# Side-chain swaps in a minibinder against a bacterial RidA family protein

The target is a bacterial RidA family protein: MPQHITIPPYDSYGVATMVIHQGTIYLGHFGGSCGDDGAILPTIQEQTRQTFRHLAEALRSVDADLASLLKVTVILRDIADFDGMHEAWSEIFPTEPPARTTITSQFVDDFCRIQVDGVACQG

The starting binder is: SVPREEMRKQFLELIRAEVNKGGTEEDFLEAIDQVDKILKPVIKSSKEYFEELKAKVESILASSDDNSEEGVKERVEKAVGAIRKAFSNP

The predicted pose of the binder on its target:
């Protein structure tokens, strides 16, 4: 049976944080527009790092980590941020990166320059 | 649970009271804009999560007696920041 996991604030959006079925973790979207004080992070590199910190924290709650990622979709508000995102990505995944698709789109959120979703494996 | 419109109302009531100490109508209109942007994806929140956040906002707004426009604006911006932290994409 699929296991639905919802961590605040995802319940406030009316969506699960992730759903696990047969060892596969299906991730909702993740972002990282602001720091611990709620101020907007000014660079795409900082927002990319924060996004993956949030993703890593969520994965740890189910005994997984960033190395568990199989596929990541990176969504950028503006294609001009590709190189800065990839710079941070390369620091986060210096070896054995997950598969990646990068696209651009408008977000419901007004603050994010990046959001990610993906698929991970529990073991 | 607490619906978005109720949260919006209560946050803006707290911020209005703070702005009335020494801020401007422009400061309040900016806060409305920011709170509305933060709450756009939000449908509702658990009562416990909302009350904890509300207490934090109240603490930030009470953190100084500096009623200059600059002091009021700074506390309002920090309160809005706490709301953003709570509901921005984690």
């Amino acid at each position: 049976m699929p296991q639905h996991i919802t961590i605040p604030p995802y319940d406030s959006y009316g969506v699960a944080t992730m759903v696990i079925h047969q060892g596969t973790i299906y991730l909702g979207h993740f972002g990282g527009s602001c720091g611990d004080d709620g101020a907007i992070l000014p660079t795409i590199q900082e927002q990319t790092r924060q996004t993956f910190r949030h993703l890593a924290e969520a994965l740890r709650s189910v005994d997984a980590d960033l190395a568990s990622l199989l596929k990541v979709t990176v969504i950028l508000r503006d294609i001009a941020d590709f190189d800065g995102m990839h710079e941070a990505w390369s620091e986060i995944f210096p070896t054995e990166p997950p598969a990646r698709t990068t696209i651009t789109s408008q977000f419901v959120d007004d603050f994010c320059r990046i959001q990610v979703d993906g698929v991970a494996c529990q073991g | 649970s607490v619906p978005r419109e109720e949260m919006r109302k209560q946050f803006l009531e707290l911020i209005r009271a703070e702005v009335n100490k020494g801020g401007t109508e422009e400061d309040f209109l900016e806060a409305i804009d920011q709170v509305d942007k933060i709450l756009k994806p939000v449908i509702k929140s658990s009562k416990e999560y909302f009350e904890e956040l509300k207490a934090k906002v109240e603490s930030i707004l009470a953190s100084s007696d500096d009623n200059s426009e600059e002091g009021v604006k700074e506390r309002v911006e920090k309160a809005v920041g706490a709301i953003r932290k709570a509901f921005s994409n984690p």

All structures and effects on binding here are computed predictions, plausible guesses rather than measurements.

(1) Problem: Evaluate the binder swap P90V: is it predicted to be better, worse or equivalent? Solution: About equivalent. At the binder's tip, valine keeps proline's contacts with target P9 and Y10, reaches Y13, and forms a backbone hydrogen bond with G31. These additions bring no clear advantage, so the starting design remains the reference, the best design so far, on which each variant is built.

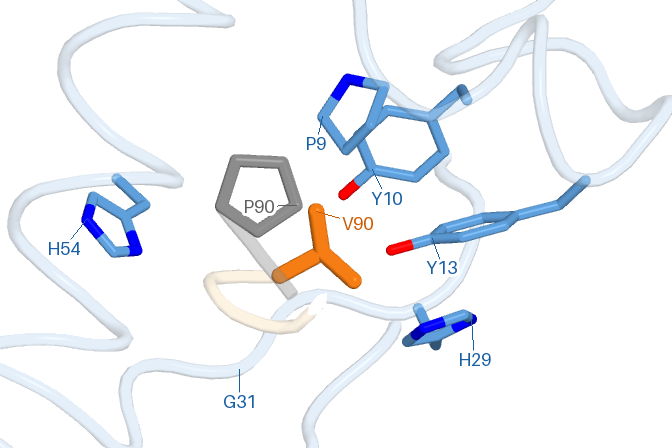
P90V near target P9, Y10, Y13 and G31, with the old side chain gray, the new one orange and target residues blue. Here and below, any dashes link polar atoms that lie close in one sampled model; some don't hold up in repeat predictions, and the text doesn't count them.

(2) Problem: What is the expected binding outcome of V42E? Solution: Probably greatly diminished binding. This loop valine only grazes target S12 and Y13, and glutamate finds no lasting partner. Binder P41 leaves target Y13, while binder I43 rests against target S12 but loses their backbone hydrogen bond. The charge may unsettle the loop.

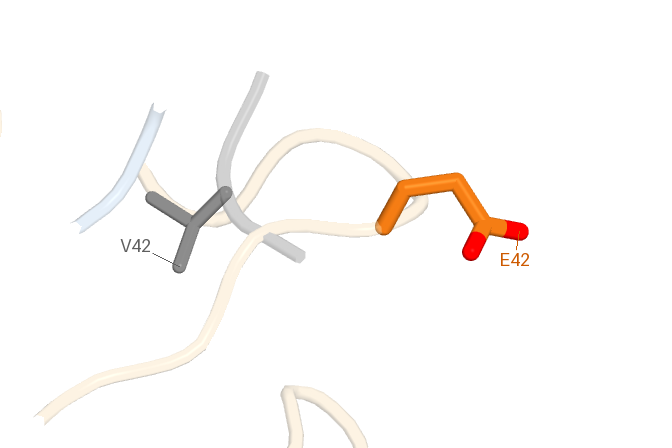
V42E, with the old binder laid onto the new pose and no target residue close enough to draw.

(3) Problem: Might K37Y make this a weaker binder? Solution: Yes, it is predicted to be much weaker. In helix 2, lysine lies against target D110 and F111. Tyrosine hydrogen-bonds to target V108 and D110, but binder K40 loses its bonds to those residues, and binder I38 leaves F111. Despite new contacts at binder K85, the ring seems to disrupt more than it supplies.

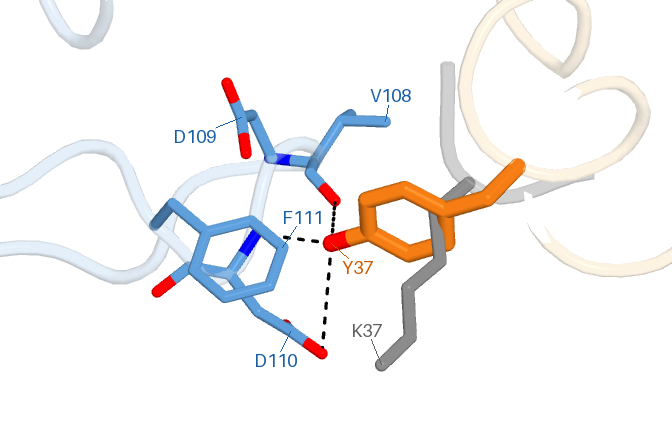
K37Y beside target V108, D109, D110 and F111.

(4) Problem: Is P90S tolerated without loss of affinity? Solution: Yes, with predicted affinity about unchanged. Serine stays against target Y10 but gives up P9, and binder K40 loses its hydrogen bond to target V108. Neither contact appears essential here, and the reference stands.

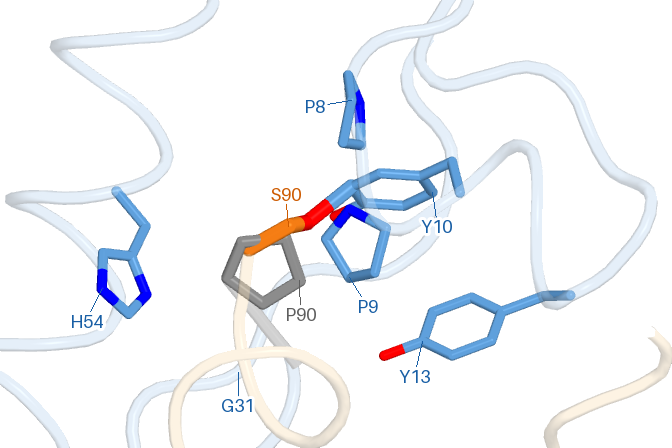
P90S near target P9, Y10 and G31.

(5) Problem: Any binding benefit from R84Y? Solution: None, it is a predicted liability. From helix 4, arginine lies across target C34, I40 and F111 and hydrogen-bonds to the G38 backbone. Tyrosine keeps that packing but bonds to target S33 and D109 instead. Binder K37 and I38 lose contact with target D110 and F111 respectively, which may contribute to the cost.

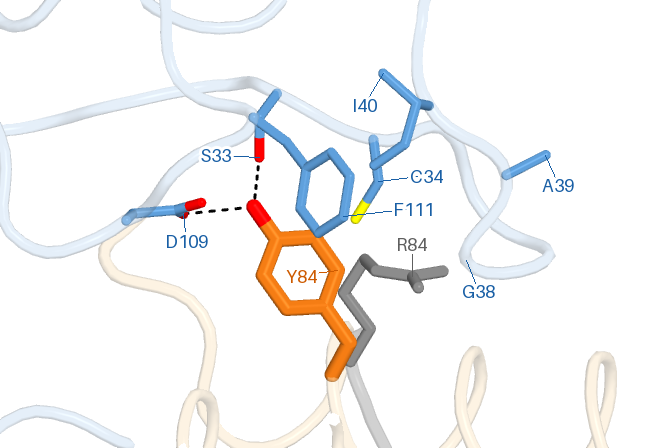
R84Y among target S33, C34, G38, I40, D109 and F111.

(6) Problem: Evaluate K40M, R84T and P90V together: better, worse or equivalent? Solution: A worse binder, as modelled. Methionine in helix 2 still touches target V108 but loses lysine's hydrogen bond there and its salt bridge to D110. The short threonine misses target G38 and I40, while valine again bonds to G31. Since P90V alone is neutral, the other swaps are the likelier causes, though their effects cannot be separated.

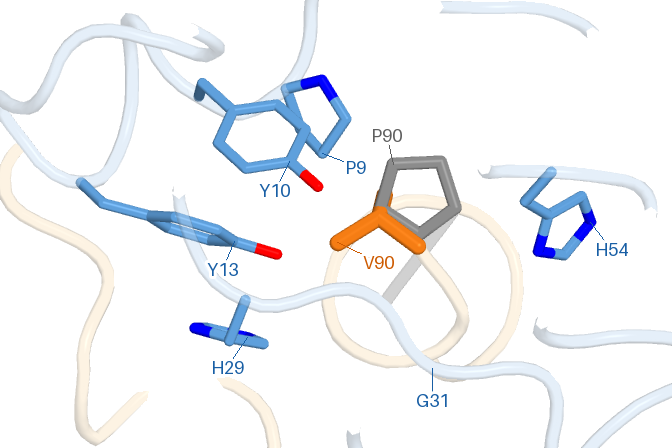
P90V, one of this variant's swaps, near target P9, Y10 and G31.

(7) Problem: What is the expected outcome of R84Q? Solution: Probably much weaker binding. Glutamine preserves the contacts with target C34, I40 and F111 but drops the G38 hydrogen bond, and binder K40 loses its bond to target V108. Covering this patch is apparently not enough, and arginine's reach and charge may both matter.

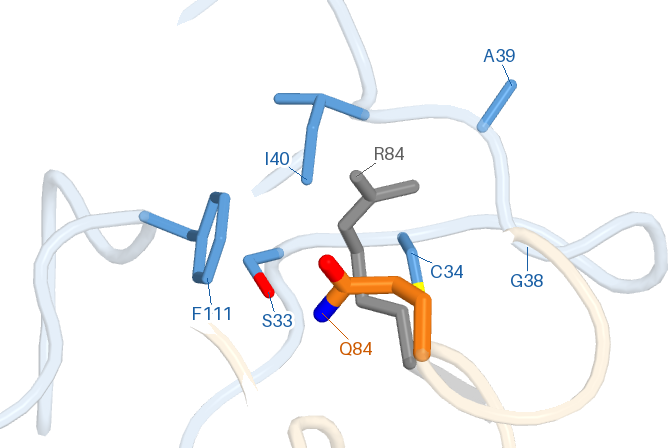
R84Q beside target C34, G38, I40 and F111.

(8) Problem: Might K44N make this a weaker binder? Solution: No, it is in fact predicted to be stronger. Both residues hydrogen-bond to target S12 through their backbone, so the contacts do not explain the gain. Asparagine may suit the shape of this binder loop. The K44N variant becomes the reference.

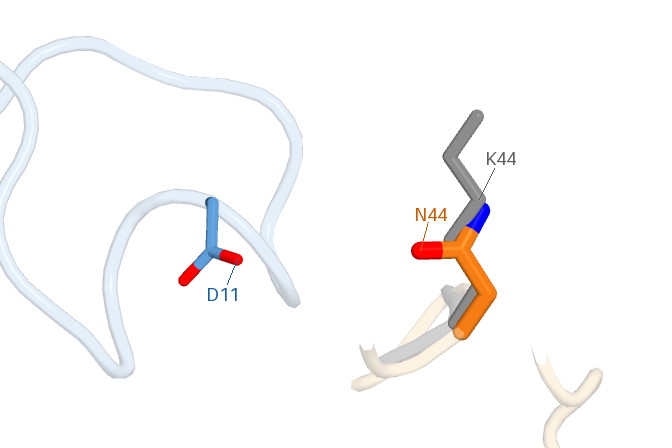
K44N near target D11.

(9) Problem: Is N89P tolerated without loss of affinity? Solution: Yes, and predicted affinity even improves. In the current reference, this tail asparagine touches target G31, D109 and C112 and hydrogen-bonds to Y13, D109 and Q115. Proline gives up those bonds and nestles against target H29, D109 and C112, while binder P90 gains a backbone bond to target Y10. The rigid ring may hold the tail in a useful shape. N89P joins the reference.

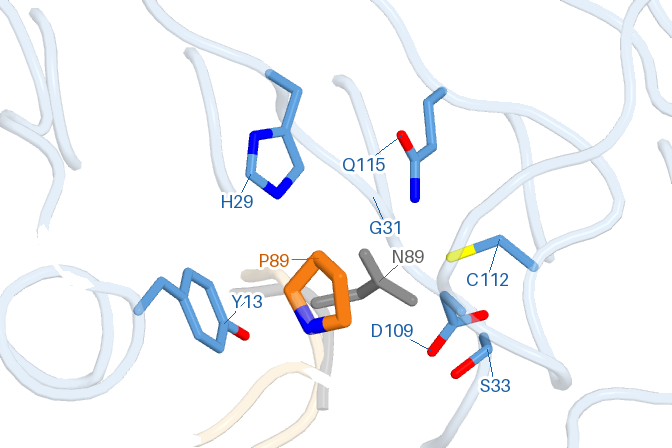
N89P among target Y13, H29, D109, C112 and Q115.

(10) Problem: Any binding benefit from I38K? Solution: None, it is a large predicted liability. This helix 2 position trades contact with target F111 for a salt bridge to D109. Binder R84 also leaves F111, and binder K40 and S88 lose hydrogen bonds. A charge pair seems a poor substitute for nonpolar cover over the aromatic ring.

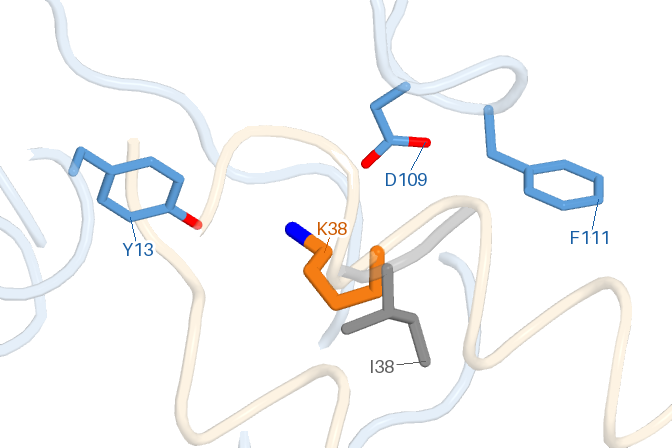
I38K near target Y13, D109 and F111.

(11) Problem: Evaluate P41F: better, worse or equivalent? Solution: A worse binder, by prediction. Phenylalanine keeps this loop's contact with target Y13 and adds V108 and D109. However, binder K40 comes away from V108, and binder S88 loses its backbone bond to Y13. The larger ring may gain ground at its neighbors' expense.

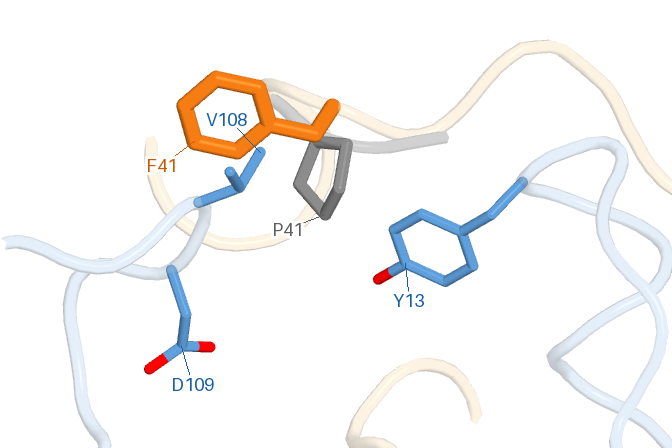
P41F beside target Y13, V108 and D109.

(12) Problem: What is the expected binding outcome of P89M? Solution: Probably diminished binding. Methionine keeps target H29 and spreads over Y10, Y13, F30 and G31, but abandons D109 and C112. Broader contact apparently fails to make up for proline's fit or stiffness.

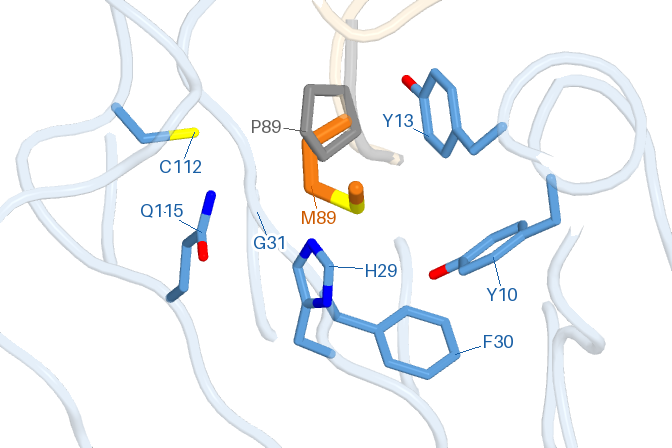
P89M among target Y10, Y13, H29, F30 and G31.

(13) Problem: Might R4K, F87Y and P90V together weaken binding? Solution: No, they are predicted to strengthen it. Binder position 4, in helix 1, has no lasting target contact. Y87, in helix 4, keeps phenylalanine's contacts with target S12 and Y13, and V90 keeps those that proline now makes with target P9, Y10, G31 and H54. Binder P41 gains target V108, and binder V42 and P89 gain target Y13, although binder S88 loses its bond there. No single swap can be credited, and all three enter the reference.

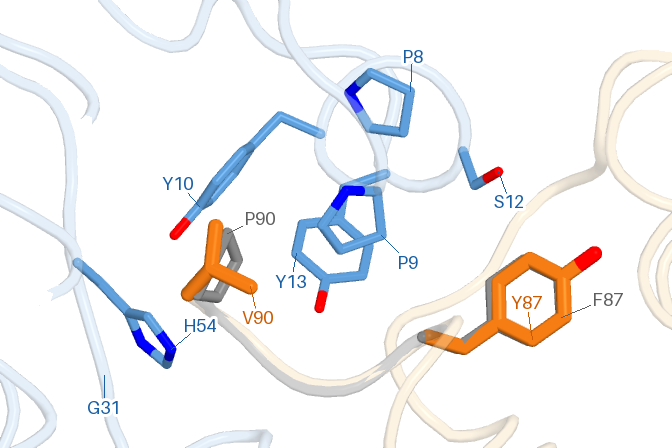
P90V and F87Y near target P9, Y10, S12, Y13, G31 and H54.

(14) Problem: Is V90I tolerated without loss of affinity? Solution: Yes, with computed affinity about the same. Isoleucine retains valine's contacts and also reaches target I7. The tip seems to accept extra bulk without profiting from it, so the reference keeps valine.

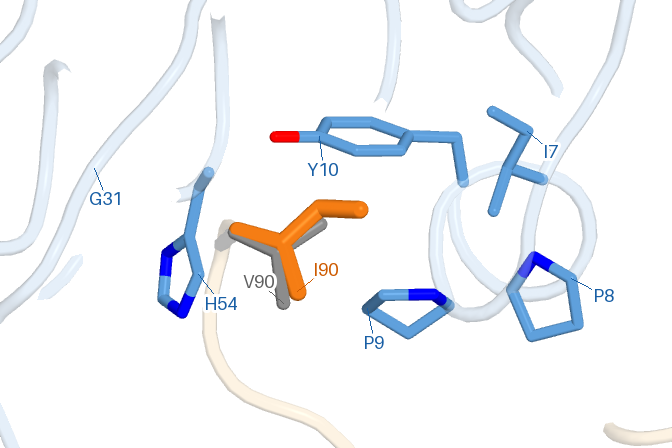
V90I near target I7, P9, Y10 and H54.

(15) Problem: Any binding benefit from P89L? Solution: None, it is predicted to do great harm. Leucine stays on target Y13 but exchanges H29, D109 and C112 for Y10 and Q115. Next door, binder V90 loses target P9 and its backbone bond to Y10. This again suggests that proline positions the tail.

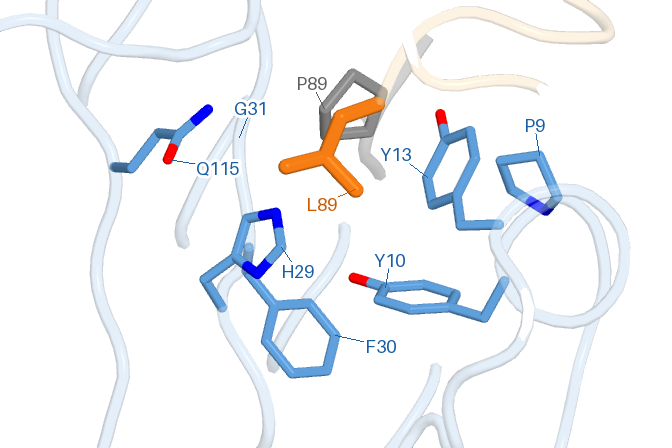
P89L among target P9, Y10, Y13, H29 and Q115.

(16) Problem: Evaluate R84H: better, worse or equivalent? Solution: A worse binder, as computed. Histidine keeps target C34, F111 and even the G38 hydrogen bond, and adds a bond to S33, but misses I40. The G38 bond alone therefore seems insufficient to explain the preference for arginine, which is longer and more reliably charged.

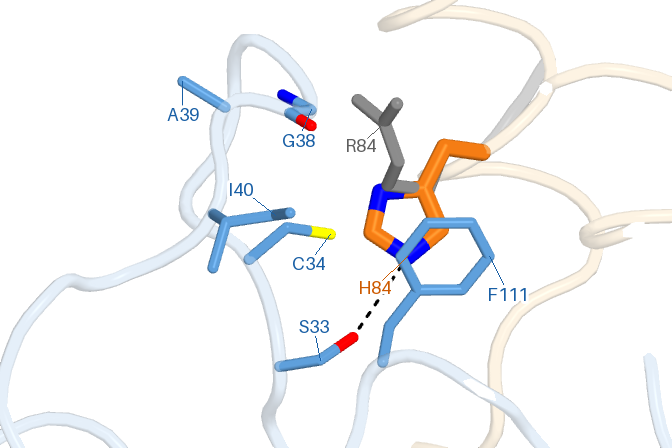
R84H beside target S33, C34, G38, I40 and F111.

(17) Problem: What is the expected outcome of G81R? Solution: Probably unchanged binding. This helix 4 glycine only skims target D37 and G38, whereas arginine settles against G38 and A39. The added contact may be too peripheral to matter, and the reference keeps glycine.

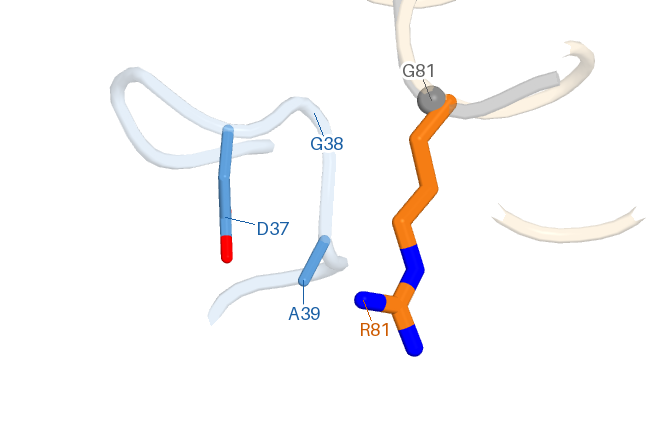
G81R near target D37, G38 and A39.

(18) Problem: Might Q34P, I38V and P89M together make a weaker binder? Solution: Yes, a far weaker one, by prediction. Binder position 34 loses its faint contact with target F111, the shorter V38 hardly reaches that ring, and binder R84 leaves it too. Methionine moves from proline's site toward target Y10, F30, H54 and A58. P89M is already unfavorable alone, and proline at 34 may distort helix 2, but each swap's share is unknown.

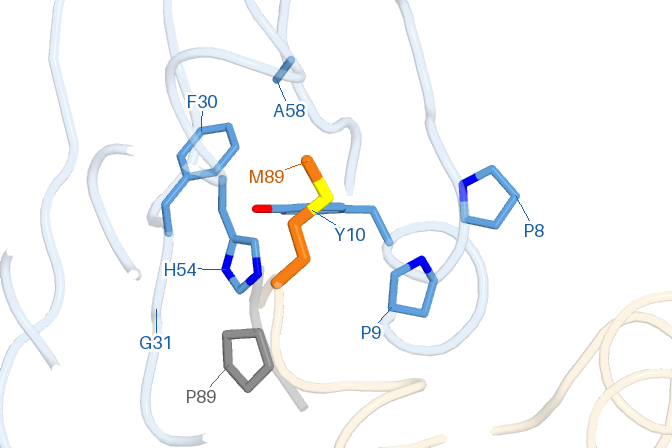
P89M, one of this variant's swaps, near target Y10, F30, G31, H54 and A58.

The best design is variant 13, which carries R4K, K44N, F87Y, N89P and P90V. It has a confidently modelled interface and is predicted to bind far better than the start.

Its sequence is: SVPKEEMRKQFLELIRAEVNKGGTEEDFLEAIDQVDKILKPVINSSKEYFEELKAKVESILASSDDNSEEGVKERVEKAVGAIRKAYSPV

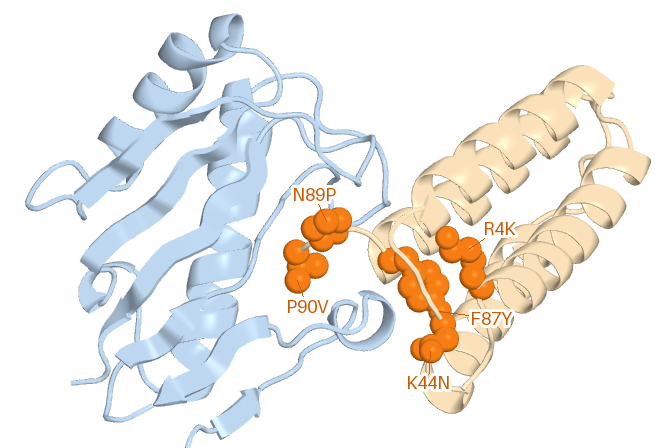
The final complex, with the target pale blue, the binder pale orange and side chains that differ from the start as orange spheres.

What does this target want from a binder? The predictions favor covering target F111 with binder K37, a nonpolar I38 and R84, while binder K40 pairs its positive charge with target D110. Arginine outperforms every replacement tried at 84, perhaps because it combines charge, long-range packing and a hydrogen bond to target G38.

Around target S12 and Y13, the predictions favor a binder loop of P41, nonpolar V42 and I43, and asparagine at 44, with the backbone supplying the hydrogen bonds. Aromatic Y87 meets the same patch from helix 4. In the binder's tail, proline is preferred at 89, against target H29, D109 and C112. Position 90 is more forgiving, with proline, serine, valine and isoleucine all tolerated where tried.

The predictions disfavor lysine at binder position 38, glutamate at 42, aromatic rings at 37 or 41, and flexible hydrophobic residues at 89. Most of these swaps create new contacts while costing their neighbors existing ones, so a swap is best judged by its effect on the whole interface.